Designing a minibinder against a zinc uptake regulator

How can a small protein grip a surface where greasy side chains lie among hydroxyl groups and charges of both signs? Burying a polar group strips away its water, a cost that must somehow be repaid. That was the problem posed by a site on the zinc uptake regulation protein of Mycobacterium tuberculosis. Nobody measured binding here; every structure and outcome was computed.

The target sequence was: MSAAGVRSTRQRAAISTLLETLDDFRSAQELHDELRRRGENIGLTTVYRTLQSMASSGLVDTLHTDTGESVYRRCSEHHHHHLVCRSCGSTIEVGDHEVEAWAAEVATKHGFSDVSHTIEIFGTCSDCRS

The 77-residue starting binder was: SREYRRRVLRNIVRDQAGRVRRFSDERKIRRYRRFIQSARNDRDFFGDFRIDYEFRREDGRLVFVVFVDGEFVVEIR

The starting design could not be placed reliably on the target. The first mutant, with threonine in place of Asp42 in a binder loop, was expected to hurt binding. It removed a negative charge, but neither design had a trustworthy pose to explain the result.

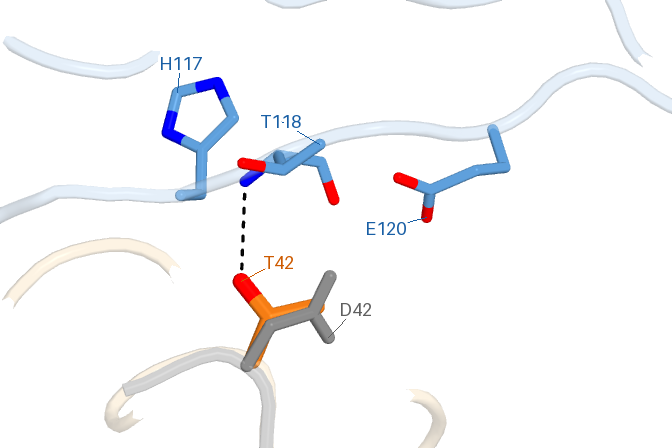
Threonine in place of binder Asp42, with the old binder laid onto the new pose, the old side chain gray, the new one orange, and target His117, Thr118 and Glu120 blue. Here and below, any dashes link polar atoms that lie close in one sampled model; the discussion ignores those that don't recur across predictions.

Isoleucine in place of Gln16, in the binder's first helix, was expected to make little difference. The greasier side chain left the pose uncertain and was not kept.

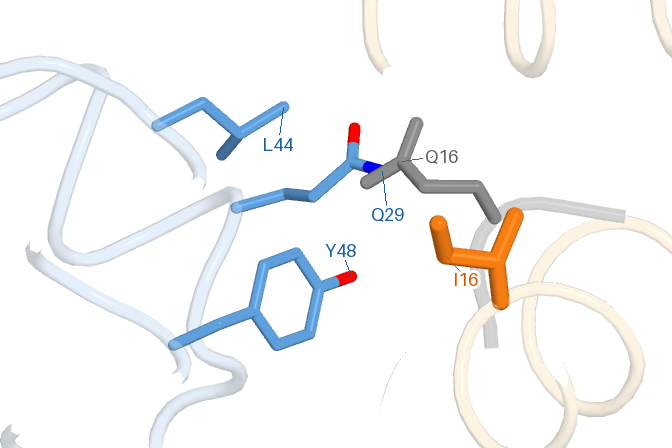
Isoleucine in place of binder Gln16, with target Gln29, Leu44 and Tyr48.

With tyrosine in place of the binder's Asp42, binding was expected to suffer. A large aromatic ring settled the pose no better than threonine had.

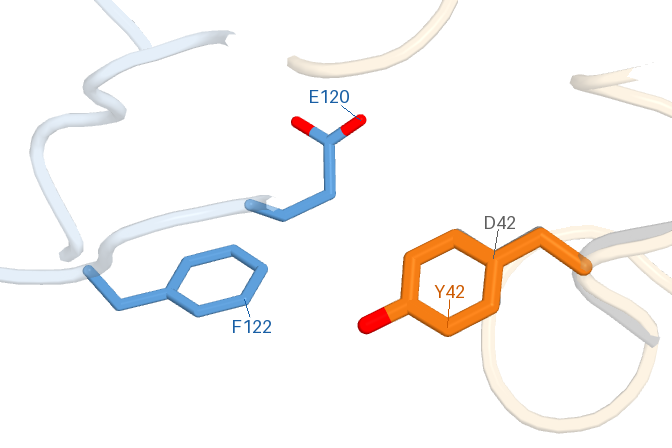
Tyrosine in place of binder Asp42, overlaid in the new pose, with target Glu120 and Phe122.

Threonine in place of Ala39, in the binder's second helix, was also expected to hurt. Threonine generally suits helices less well than alanine, a possible reason, though there were no reliable contacts to consult. The starting sequence remained the best design so far.

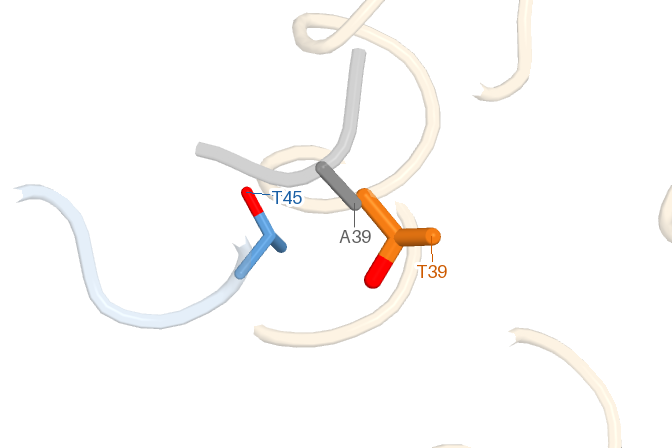
Threonine in place of binder Ala39, with target Thr45.

The next mutant changed the binder's first helix, with glutamate in place of Tyr4 and tyrosine in place of both Gln16 and Arg19. Together these were expected to help, and all three were carried forward. A credible pose appeared, in which binder Tyr16 lay against target Leu44 and Tyr48, and binder Tyr19 against target Gln29 and Glu69. Glu4 made no lasting contact. Tyrosine's broad ring and polar tip plausibly suited this mixed surface, but no single mutation could be credited.

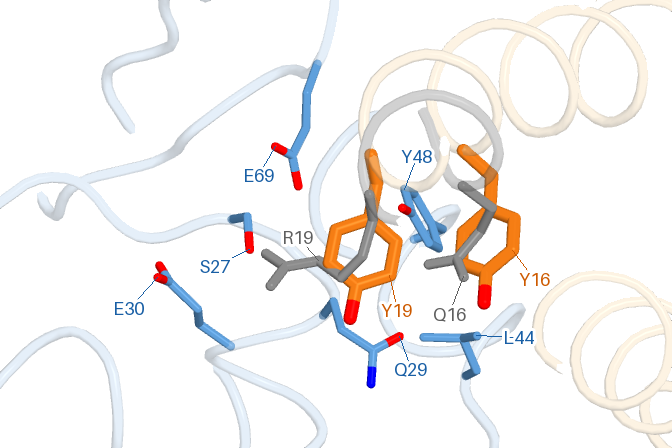
Tyrosines in place of binder Gln16 and Arg19, with target Gln29, Leu44, Tyr48 and Glu69.

Methionine in place of Ile29, in the binder's second helix, was expected neither to help nor to hurt. Neither side chain engaged the target. Elsewhere, binder Val8 met target Arg49, while binder Asp15 lost a hydrogen bond to target Ser70 and binder Tyr19 slipped off target Glu69. Isoleucine stayed.

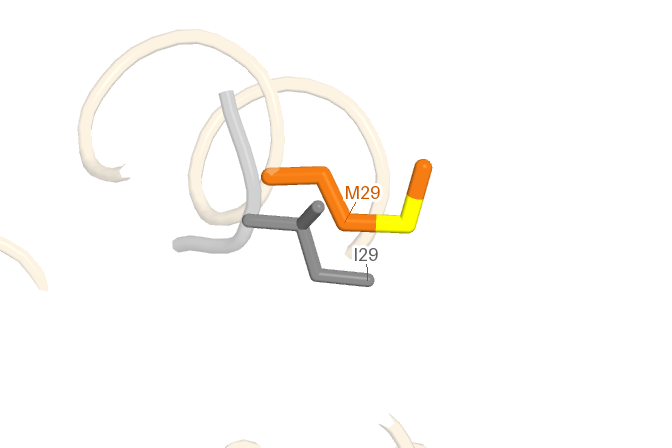
Methionine in place of binder Ile29, with no target residue near enough to draw.

Aspartate in place of Asn41, in the same helix, was expected to help slightly and was retained. Neither residue had a steady partner on the target, so the contacts left this small gain unexplained.

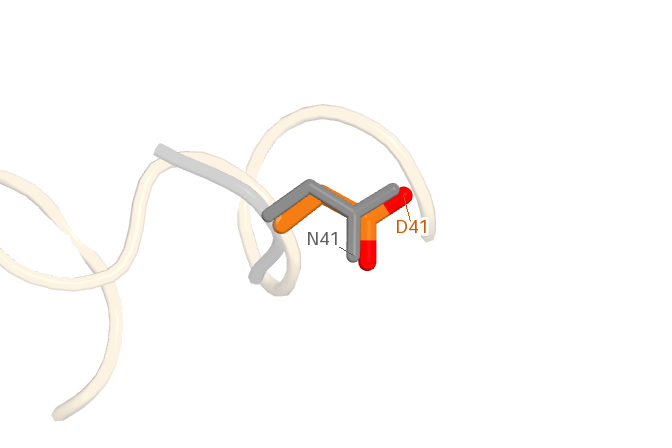
Aspartate in place of binder Asn41, with no target residue nearby.

Then came leucine in place of Arg22, serine in place of Phe35 and leucine in place of Asp42. This set was expected to hurt badly, and it was dropped. Previously, the binder's loop residue Arg22 had formed a salt bridge with target Glu69, and its second-helix Phe35 had covered target Leu44 and Thr45. Its Asp42 had hydrogen-bonded to target Thr45 and paired with target Arg49. Now no dependable pose remained, perhaps because two charge pairs and an aromatic contact had gone at once.

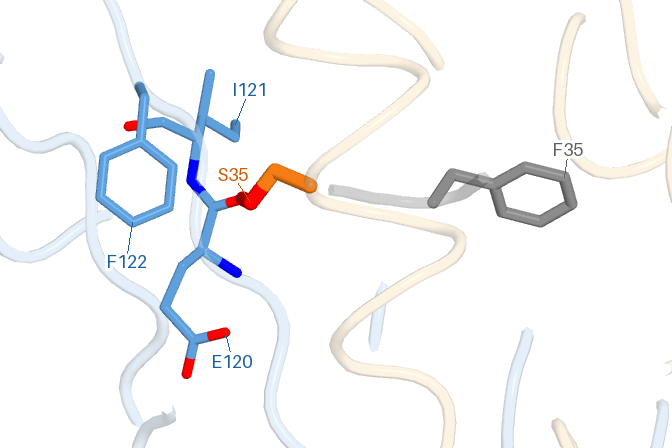
Serine in place of binder Phe35, overlaid in the new pose, with target Glu120, Ile121 and Phe122.

Methionine in place of Phe23, in a binder loop, came with glutamate in place of Arg27, in the second helix. The pair was expected to help greatly and entered the best design so far. Neither position touched the target consistently, before or after. Binder Arg21 came to rest on target Thr67, while binder Arg22 lost its salt bridge to target Glu69. Those shifts hardly explained so large a gain; an effect on the binder's own shape was one possibility.

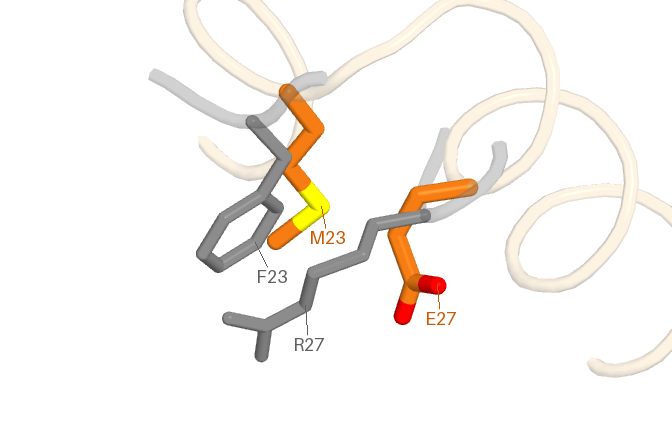
Methionine in place of binder Phe23 and glutamate in place of binder Arg27, with no target residue nearby.

Little change was expected from glutamate in place of the binder's Asp42. Both acids hydrogen-bonded to target Thr45 and Thr46 and formed a salt bridge with target Arg49, although the longer one shifted its packing from Arg49 to Thr46. Binder Val8 and Ile12 also adjusted their contacts. The carboxylate apparently mattered more than the length of its stalk. Aspartate stayed.

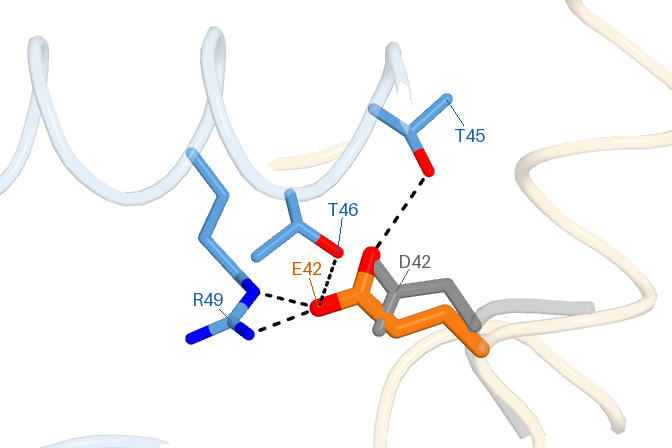
Glutamate in place of binder Asp42, with target Thr45, Thr46 and Arg49.

A mutant with arginine in place of Tyr19, histidine in place of Asp42 and glutamate in place of Phe45 was expected to hurt binding severely. It could not be positioned reliably and was set aside. Binder Tyr19 had leaned on target Gln29 and Glu69, while the binder's loop had offered target Arg49 both the charge of Asp42 and the ring of Phe45. Any of these losses could have contributed.

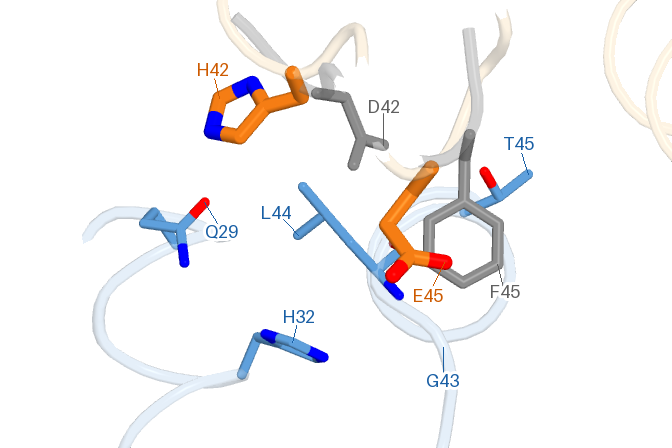
Glutamate in place of binder Phe45 and histidine in place of binder Asp42, overlaid in the new pose, with target Gln29, His32, Leu44 and Thr45.

In the binder's second helix, aspartate in place of Ser38 and glutamate in place of Asp41 were together expected to hurt, and neither was kept. The serine had hydrogen-bonded to the backbone of target Leu44 and Thr45 and to the Thr45 side chain. Aspartate touched Leu44 but kept only the bond from its own backbone to Thr45, probably because a carboxylate cannot donate hydrogen bonds as a hydroxyl can. Binder contacts with target Thr67 also disappeared. Position 41 remained out of contact, though its share could not be separated.

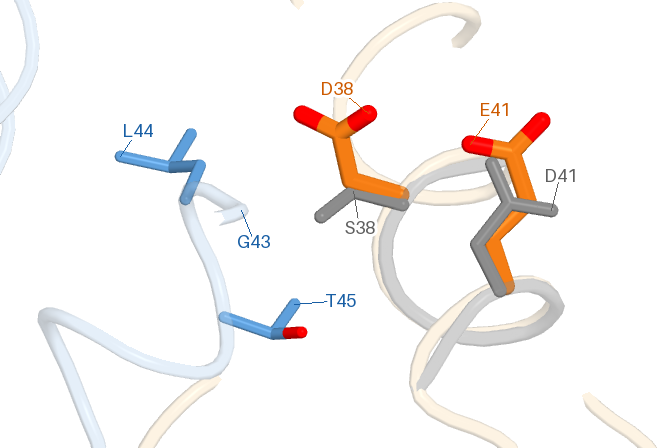
Aspartate in place of binder Ser38 and glutamate in place of binder Asp41, with target Gly43, Leu44 and Thr45.

Another mutant combined leucine in place of Tyr16, glutamine in place of Asp42 and glutamate in place of Phe46. It was expected to hurt a great deal and was discarded. Binder Tyr16 had covered target Leu44 and Tyr48, and the binder's loop residue Phe46 had rested on target Thr45 and Arg49. Removing both rings, along with the charge that Asp42 presented to Arg49, may explain why no convincing pose survived.

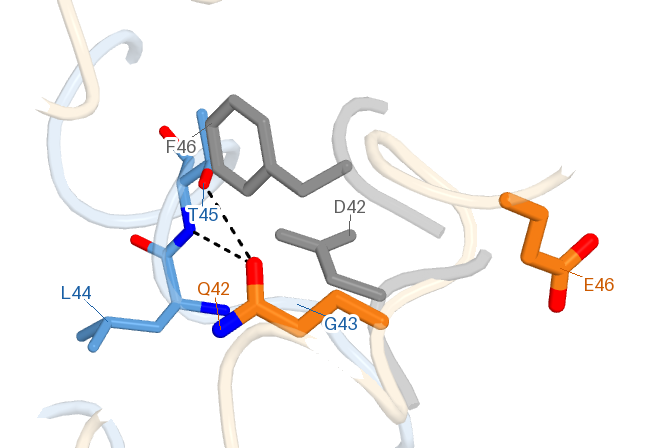
Glutamine in place of binder Asp42 and glutamate in place of binder Phe46, overlaid in the new pose, with target Gly43, Leu44 and Thr45.

With tryptophan in place of Asp15, glutamine in place of Ala39 and threonine in place of Asp42, binding was expected to suffer heavily. Binder Asp15, in the first helix, had hydrogen-bonded to target Ser70 despite the like charge of target Glu69 nearby, and binder Ala39 had just grazed target Thr45. Larger residues may have crowded these spots, but the acid at 42 was also gone. The pose became uncertain, and the best design so far stood.

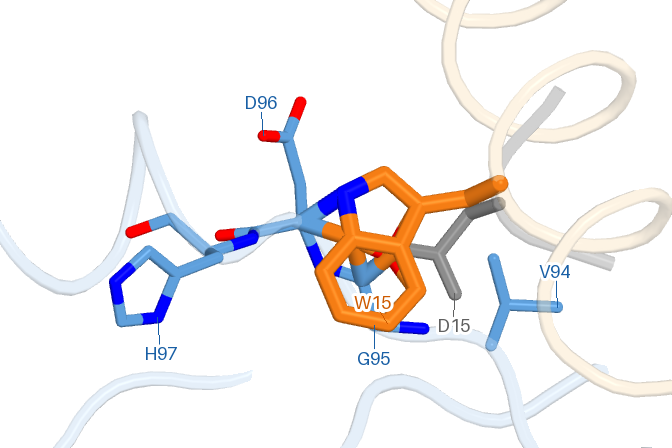
Tryptophan in place of binder Asp15, overlaid in the new pose, with target Val94, Gly95, Asp96 and His97.

Glycine in place of the binder's Arg22 was expected to help and was kept. The arginine had only brushed target Asp66 and Thr67, and glycine made no stable contact. Binder Val8, Asn11 and Ile12 gained contacts with target Arg49, Gln52 and Thr45, respectively. Meanwhile, binder Asp15 lost a hydrogen bond to target Ser70, and binder Phe46 left target Thr45 and Arg49. A more flexible loop may have let the first helix settle differently.

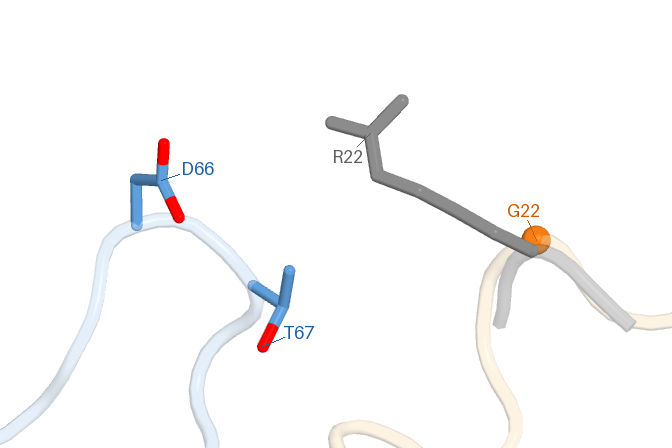
Glycine in place of binder Arg22, with target Asp66 and Thr67.

That mutant was the best overall, with a confidently modelled interface and a large predicted improvement over the start. It carried Glu4, Tyr16, Tyr19, Gly22, Met23, Glu27 and Asp41.

Its sequence was: SREERRRVLRNIVRDYAGYVRGMSDEEKIRRYRRFIQSARDDRDFFGDFRIDYEFRREDGRLVFVVFVDGEFVVEIR

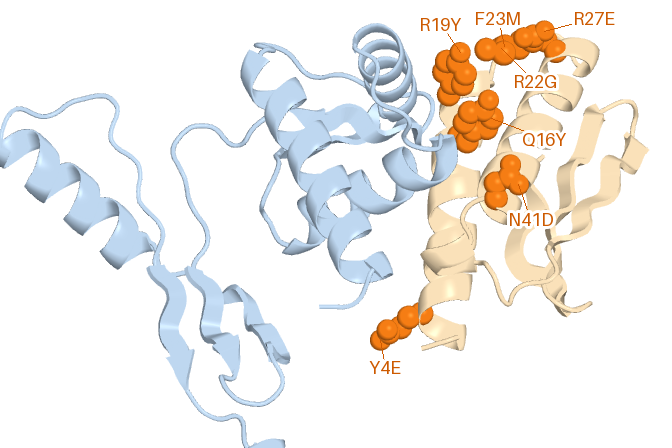
The whole final complex, with the target pale blue, the binder pale orange and side chains that differ from the start as orange spheres.

So what did this target want? The predictions favored designs with aromatic rings at binder positions 16 and 35, over target Leu44 and Tyr48, and at 19, against target Gln29 and Glu69. They favored an acid at binder position 42, meeting target Thr45, Thr46 and Arg49, with binder Val8, Ile12 and Phe45 packed around that arginine. Small polar side chains at binder positions 15 and 38 reached the target's backbone, and binder Asp44, never varied, paired with target Arg7. Outside the direct contacts, the predictions favored binder Gly22, and Met23 together with Glu27.

The clearest thing to avoid was losing the acid at 42, since every mutant lacking it fared worse. The predictions also argued against stripping interface rings, enlarging positions 15 and 39, or charging position 38, although those warnings rested largely on mutations made in combination.